Scientist: The starting design is a nanobody against a Roadblock/LAMTOR2 domain-containing protein from Haladaptatus.

Target: MNADELITELQDAVGDSLRTIAIGDADSETFSIAFMRDDIGALYSDSERQKIAHDLVLENLVEVRQEDLFEPLGDLQFTTRVFEHGINVIGWGGTRGAFIGLDPDETLIPTTIRACRTVFD

Nanobody: EVQLLESGGGLVQPGGSLRLSCAASGRTSNLVFMGWFRQAPGKGREFVATIIQDLGDTYYGDSVKGRFTISRDNSKNTAYLQMNSLRAEDTAVYYCAALGPLEVTPGGMEYKLYWGQGTQVTVSS

Structure prediction before any mutation:
Amino acid sequence: MNADELITELQDAVGDSLRTIAIGDADSETFSIAFMRDDIGALYSDSERQKIAHDLVLENLVEVRQEDLFEPLGDLQFTTRVFEHGINVIGWGGTRGAFIGLDPDETLIPTTIRACRTVFD
Amino acid sequence: EVQLLESGGGLVQPGGSLRLSCAASGRTSNLVFMGWFRQAPGKGREFVATIIQDLGDTYYGDSVKGRFTISRDNSKNTAYLQMNSLRAEDTAVYYCAALGPLEVTPGGMEYKLYWGQGTQVTVSS
């Protein structure tokens, strides 16, 4: 998975509804915020950004995925959390994971997943 | 680079207490958090506790909430885990972890998760 390619594909697919892209790599144990929409960046103080980085690392780099609960379905590829004021999509390709933050429009979910698949594969 | 050194593990009876320490050295300015994870044999790593370095907010795994307390001493770049009311299921290797910048860049947006070597905690009658 190429970070620049993912950013471009998602911006093309969901445009201004894209809030955040963060990428984790389990092999190198690194984490980077690859994109943050300006209003989202302005929303959070430095302390709140630390909390966001904390939560993303826990979710993407160290949390055990729930693949084994539903083994006949194959590997878990994406999870989606729909909040009152936003949507988070998390996907995995190999040893790398991506967190994608979106405005609260549920029609963005399939578009986001399809865009990620063109980059992950 | 950040180096993490855990101490304070050992053998303890159920209901007992231990205090773990994690000293961070190297490039410790701008750490995002320090914390503890644990791994029992044959299991994945489990989140135990973290403390955000800026405001000191603390977070706990469900299995330890109410029994464990994380704290810090920023003057020594040290995090502590007070473990009370220990149970057999708390037996694990406990790893200190810290999230910090990978390299100094103008953006500061790249981070690395650092791990200590681990300290064994064994809760047994």

How does it sit?

Colleague: All structures and binding changes here are computed predictions, not observations. Numbering is sequential along each chain, not an antibody scheme. The binder's CDR3 pairs with a target strand, Met109, Tyr111 and Leu113 making backbone hydrogen bonds to target Ile33, Phe31 and Glu29. Binder Phe33, Thr50, Ile52 and Tyr59 surround His54 on a target helix, while framework Phe37 and Phe47 meet target Leu58. Each variant is compared with the template, the best design so far.

Scientist: What is the net effect of I52M, G108L and M109Q?

Colleague: A predicted gain, so this becomes the template. In CDR2, Met52 keeps target Gln50 and His54 but leaves Lys51. In CDR3, Leu108 reaches target Ala34, which glycine did not, and Gln109 preserves the backbone bond. Binder Tyr111 gains target Ala53, while binder Asp54 loses Gln50. Added nonpolar contact may help, though no swap is isolated.

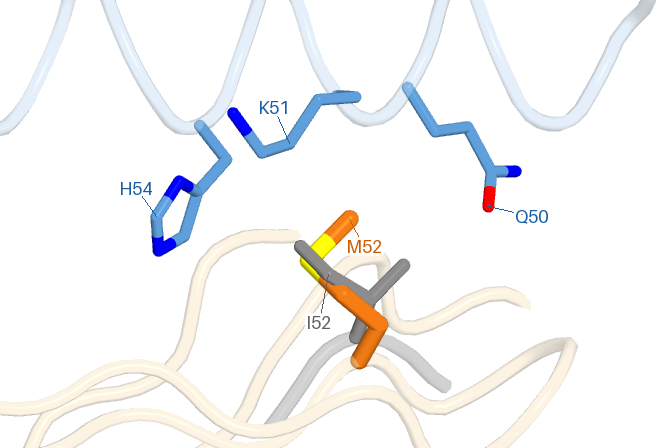
I52M beside target Gln50, Lys51 and His54, with the old side chain gray, the new one orange and target residues blue. Each close-up shows one of several predicted models, with close polar atoms joined by dashes; the text follows the consensus of the predictions, so the two can differ.

Scientist: What's the binding outcome of F33H, L55F and Y59S?

Colleague: A large predicted reduction, with no reliable placement on the target. Binder Phe33 in CDR1 covers target His54 and Val57, and Tyr59 in CDR2 covers Lys51 and His54, whereas Leu55 only grazes Ser47. A more polar ring and a small serine plausibly weaken that cover.

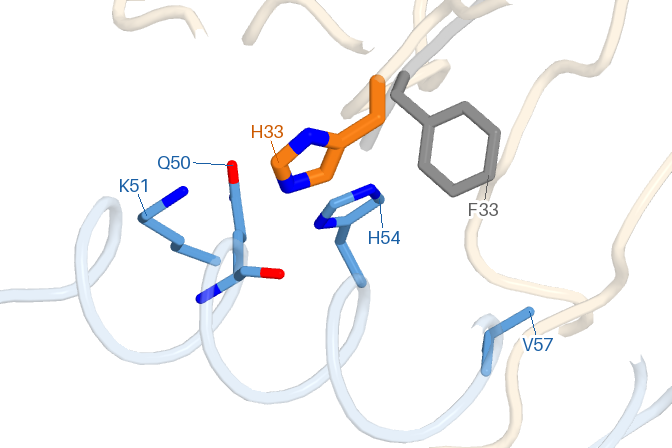
F33H with target Gln50, Lys51, His54 and Val57.

Scientist: How does the variant with Y59S, L108V and K112Y compare with the template?

Colleague: Its predicted affinity falls far short, and its position is uncertain. The swaps remove the binder's Tyr59 ring, shorten the side chain touching target Ala34, and replace a lysine that hydrogen-bonds to the backbone of target Ser28. Any could matter.

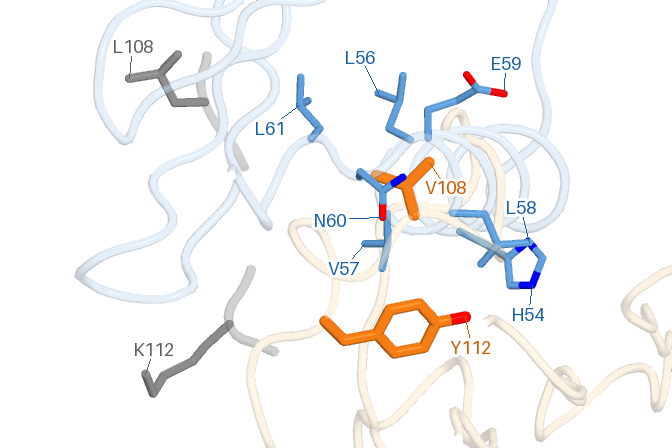
K112Y and L108V laid onto the template's pose, near target His54, Val57 and Leu58.

Scientist: If L102P, E110R and Y111D were the only differences, would binding stay the same?

Colleague: No, it is predicted to drop sharply. Binder Pro102 loses leucine's faint touch on target Thr30, though Arg110 adds a hydrogen bond there. Asp111 keeps the backbone bond but loses tyrosine's packing against target Phe31 and Ala53. A short, charged side chain probably suits that nonpolar patch poorly.

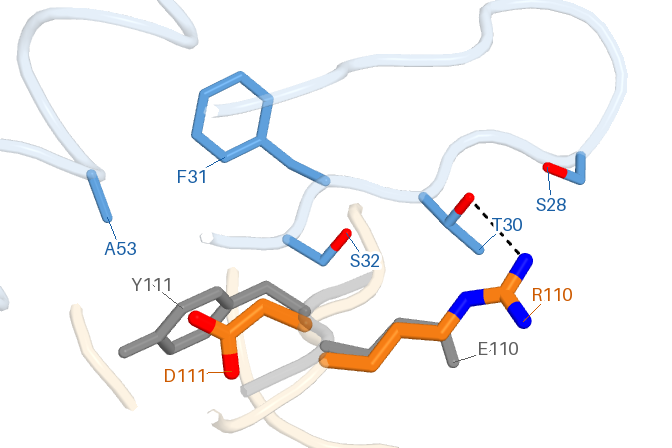
Y111D and E110R with target Thr30, Phe31, Ser32 and Ala53.

Scientist: What do M52I, L55E and P106T do overall?

Colleague: They give a predicted net loss. Binder Glu55 hydrogen-bonds to target Ser47, and both it and binder Asp57 form salt bridges with Lys51. But binder Ile52 loses target Gln50, and Tyr59 loses Lys51. Position 106 stays out of contact. Exposed charge pairs may not repay lost packing, since water competes for them.

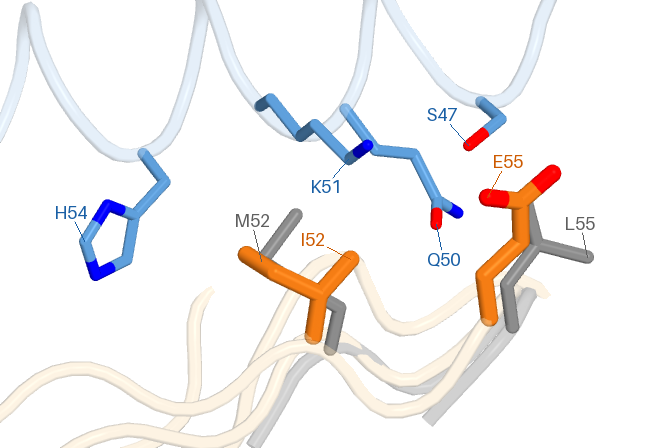
M52I and L55E with target Ser47, Gln50, Lys51 and His54.

Scientist: What's the outcome of D54H, Y59S and Y111R?

Colleague: A steep predicted reduction, without a dependable pose. Binder Asp54 hydrogen-bonds to target Ser47 in the template, and the two tyrosines lie against helix and strand. Replacing all three, with a charge introduced beside target Phe31, may disturb both surfaces.

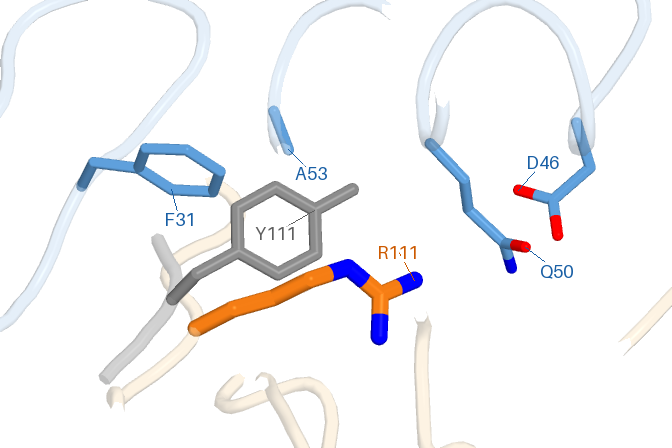
Y111R with target Phe31, Asp46, Gln50 and Ala53.

Scientist: How do V32P, F33L and L99K compare?

Colleague: They fall far below the template in predicted affinity, and the model cannot settle where the binder sits. Binder Val32 normally touches target Gln50, and Leu99 in CDR3 meets Ala53 and Val57. Proline could distort CDR1, leucine lacks the flat face of binder Phe33, and lysine brings charge to a greasy spot.

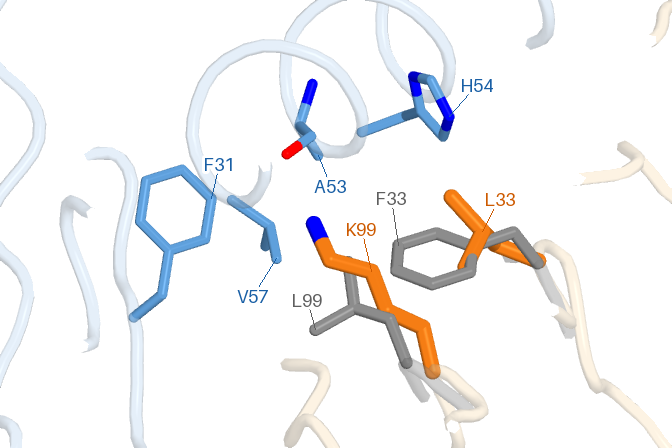
L99K and F33L laid onto the template's pose, with target Phe31, Ala53, His54 and Val57.

Scientist: Would binding hold steady with T50L, Y59S and L99M?

Colleague: No, a large decrease is expected. Binder Met99 adds target Phe31 to leucine's contacts, but Leu50 cannot make threonine's hydrogen bond to target His54. Binder Ser59 loses Lys51 and scarcely reaches that histidine, Phe33 leaves it too, and Tyr111 loses target Ala53. The weakened hold on the histidine is a likely cause.

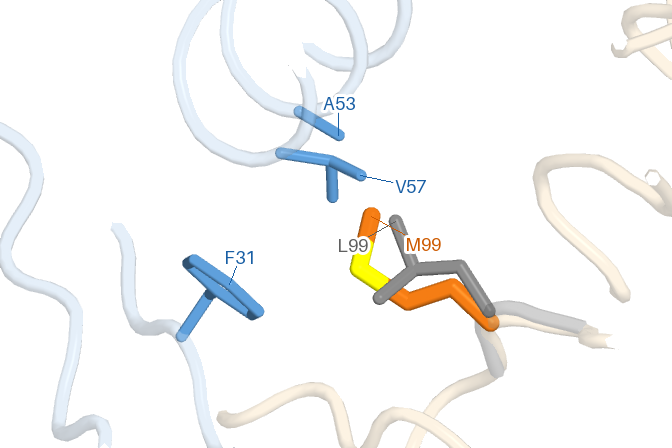
L99M with target Phe31, Ala53 and Val57.

Scientist: What is the net effect of V32I, L108F and Y111S?

Colleague: A predicted loss. Binder Ile32 and Phe108 keep their predecessors' partners, target Gln50 and Ala34. Ser111 holds the backbone bond but appears too small to cover target Phe31 and Ala53. Binder Leu113 gains target Leu61, while Lys112 and Trp115 lose hydrogen bonds to target Ser28 and Glu29.

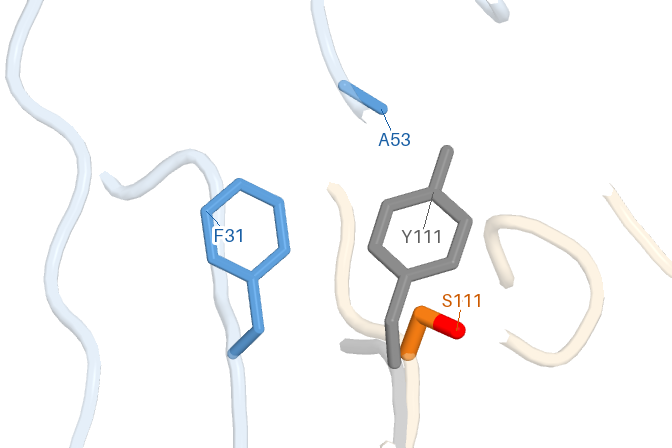
Y111S with target Phe31 and Ala53.

Scientist: What comes of V32T, D54Q and Y59Q?

Colleague: A large reduction in predicted binding. Binder Thr32 still meets target Gln50, but Gln54 loses the hydrogen bond to Ser47. Binder Gln59 only brushes target His54, Asp55 and Leu58, suggesting that a flexible amide substitutes poorly for a ring. Binder Met52 picks up target Lys51, apparently without compensating.

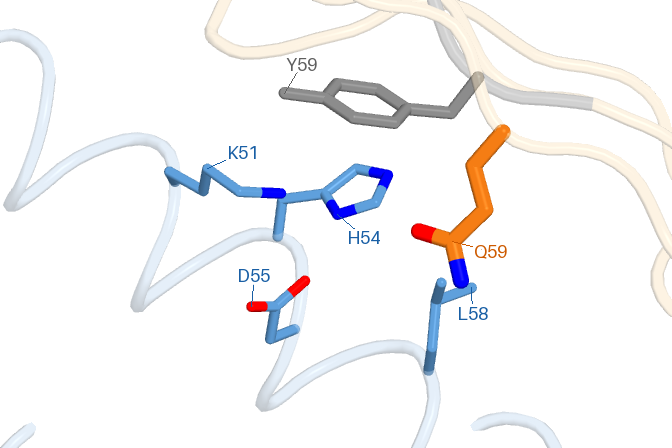
Y59Q with target Lys51, His54, Asp55 and Leu58.

Scientist: How does the Y59H, L108S and Y111L variant compare?

Colleague: Its predicted affinity falls short. Binder His59 keeps target His54 but loses Lys51, Leu111 keeps Phe31 but loses Ala53, and Ser108 lets go of Ala34. Binder Gln109 also loses its backbone bond. Although binder Met52 and Glu110 gain target Lys51 and Thr30, the smaller side chains seem to leave too much uncovered.

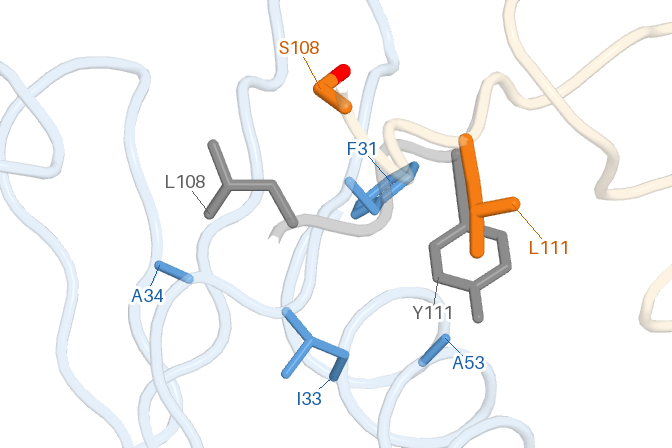
Y111L and L108S with target Phe31, Ile33, Ala34 and Ala53.

Scientist: Would F33Q, L108I and Y111I leave binding unchanged?

Colleague: No, it is predicted to fall steeply, with no trustworthy docking. The binder gives up rings facing target His54 and Val57, and Phe31 and Ala53, while its contact with Ala34 is reshaped. Losing both aromatic faces is the likelier problem.

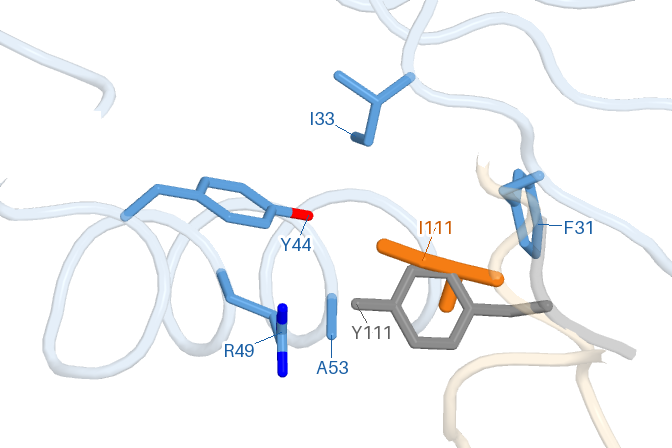
Y111I with target Phe31, Ile33, Tyr44, Arg49 and Ala53.

Scientist: What is the net effect of V32Y, Q109L and Y111I?

Colleague: A net loss is predicted. Binder Tyr32 adds target Ala53 to its Gln50 contact, and Leu109 keeps the backbone bond. Ile111 retains target Phe31 but misses Ala53, so reaching that alanine from CDR1 may not replace the original fit.

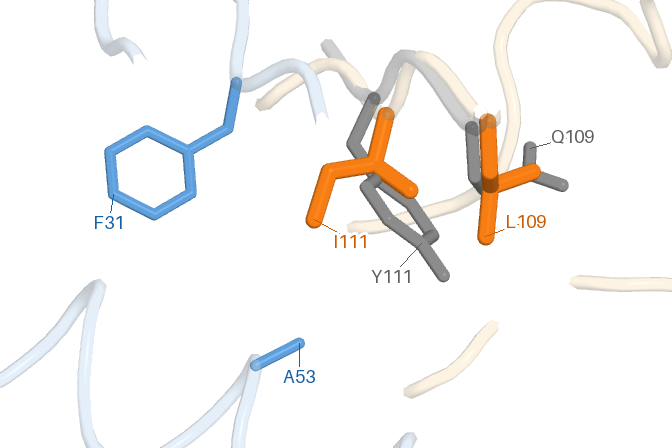
Y111I and Q109L with target Phe31 and Ala53.

Scientist: What's the binding outcome of G100K, E103T and G107P?

Colleague: A predicted improvement, and all three enter the template. Binder positions 100 and 103 make no lasting target contact before or after, and Pro107 only skims target Ile33, as glycine did. These contacts don't explain the gain. Replacing two glycines might stiffen CDR3 in a useful shape, but that is conjecture.

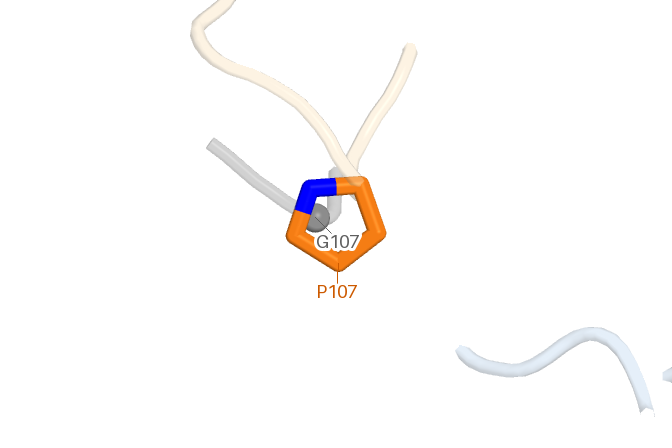
G107P, with no target residue close enough to be drawn.

Scientist: How do Q53W, P101L and V104Y compare with this template?

Colleague: They fall short in predicted affinity. None of these binder positions touched the target steadily, and now only Tyr104 grazes target Arg49. The effect may be indirect: binder Asp54, Tyr59 and Leu99 lose their links to target Ser47, Lys51 and Phe31, though binder Phe37, Met52 and Leu55 gain contacts with Val62, Lys51 and Ser47.

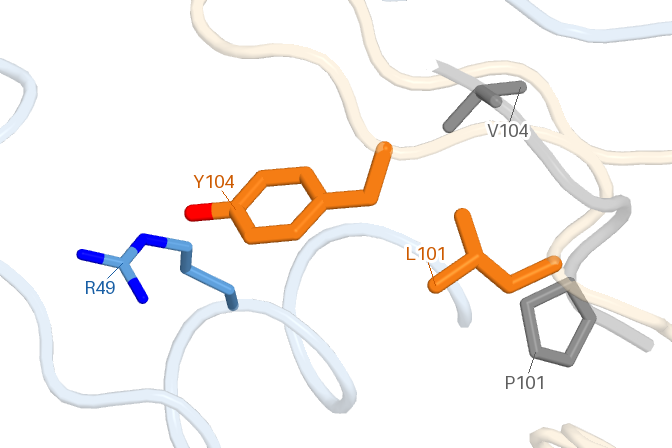
V104Y and P101L with target Arg49.

Scientist: Would binding stay the same with T103I, E110V and Y111F?

Colleague: No, a large decrease is predicted, and the binder shifts. Its Phe111 loses tyrosine's backbone bond and packing at target Phe31, Ile33 and Ala53, meeting Leu56 and Trp92 instead. Binder Val110 leaves target Ser32 for Ile90, Trp92 and Phe99, while Ile103 finds a patch including Ala22 and Ile23. The greasier loop may favor another placement, so the missing hydroxyl alone can't be blamed.

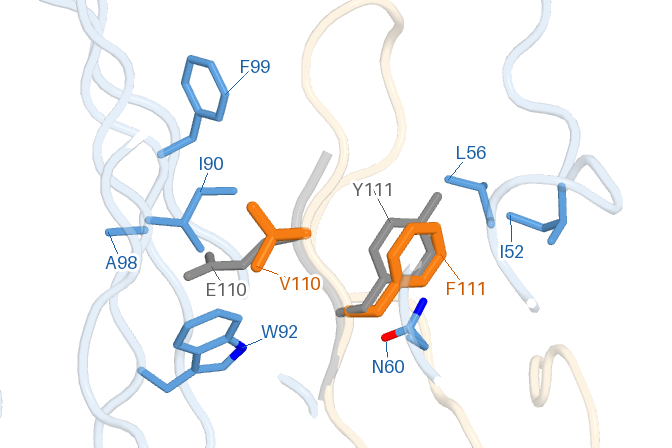
Y111F and E110V, with the template laid onto the variant's pose, near target Leu56, Ile90, Trp92 and Phe99.

Scientist: What is the net effect of Q109L, Y111M and K112R?

Colleague: A large predicted loss. Binder Leu109 adds packing against target Ile33, but Met111 loses that residue, and Arg112 drops the hydrogen bond to Ser28. Binder Phe33 leaves target Val57, and Leu99 leaves Phe31 and Ala53. The nonpolar cluster seems to loosen, despite framework Phe37 and Trp115 gaining target Val62.

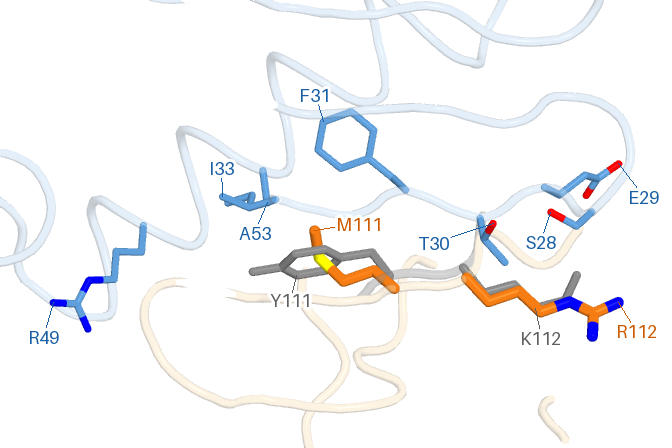
Y111M and K112R with target Ser28, Thr30, Phe31, Ile33 and Ala53.

Scientist: Which design is best overall?

Colleague: The one carrying I52M, G100K, E103T, G107P, G108L and M109Q. It is predicted to bind far better than the start, with a confidently modelled interface.

Its sequence: EVQLLESGGGLVQPGGSLRLSCAASGRTSNLVFMGWFRQAPGKGREFVATIMQDLGDTYYGDSVKGRFTISRDNSKNTAYLQMNSLRAEDTAVYYCAALKPLTVTPPLQEYKLYWGQGTQVTVSS

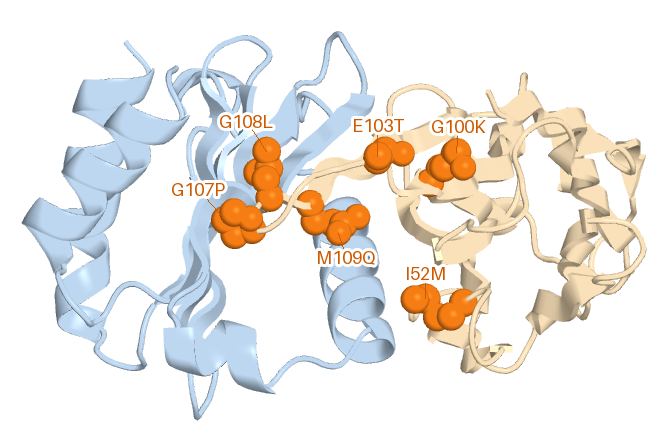
The final complex, target pale blue and binder pale orange, with side chains that differ from the start as orange spheres.

Scientist: What does this target want from a binder?

Colleague: The predictions favor holding strand and helix together, though grouped swaps make each position's role an inference. Along the strand, they favor backbone pairing through binder positions 109, 111 and 113, with Lys112 bonding to target Ser28 and a nonpolar side chain like Leu108 against Ala34. Binder Tyr111 and Leu99 cover the nonpolar patch around target Phe31 and Ala53.

On the helix, they favor surrounding target His54 with the binder's aromatic Phe33 and Tyr59, flexible Met52 and hydrogen-bonding Thr50, while binder Asp54 bonds to target Ser47. A less flexible CDR3 may help too.

They disfavor replacing binder Phe33, Tyr59 or Tyr111, since every variant doing so fares worse. Charge in the nonpolar patch, salt bridges gained at the expense of packing, and extra greasiness at binder positions 103 and 110 also look best avoided.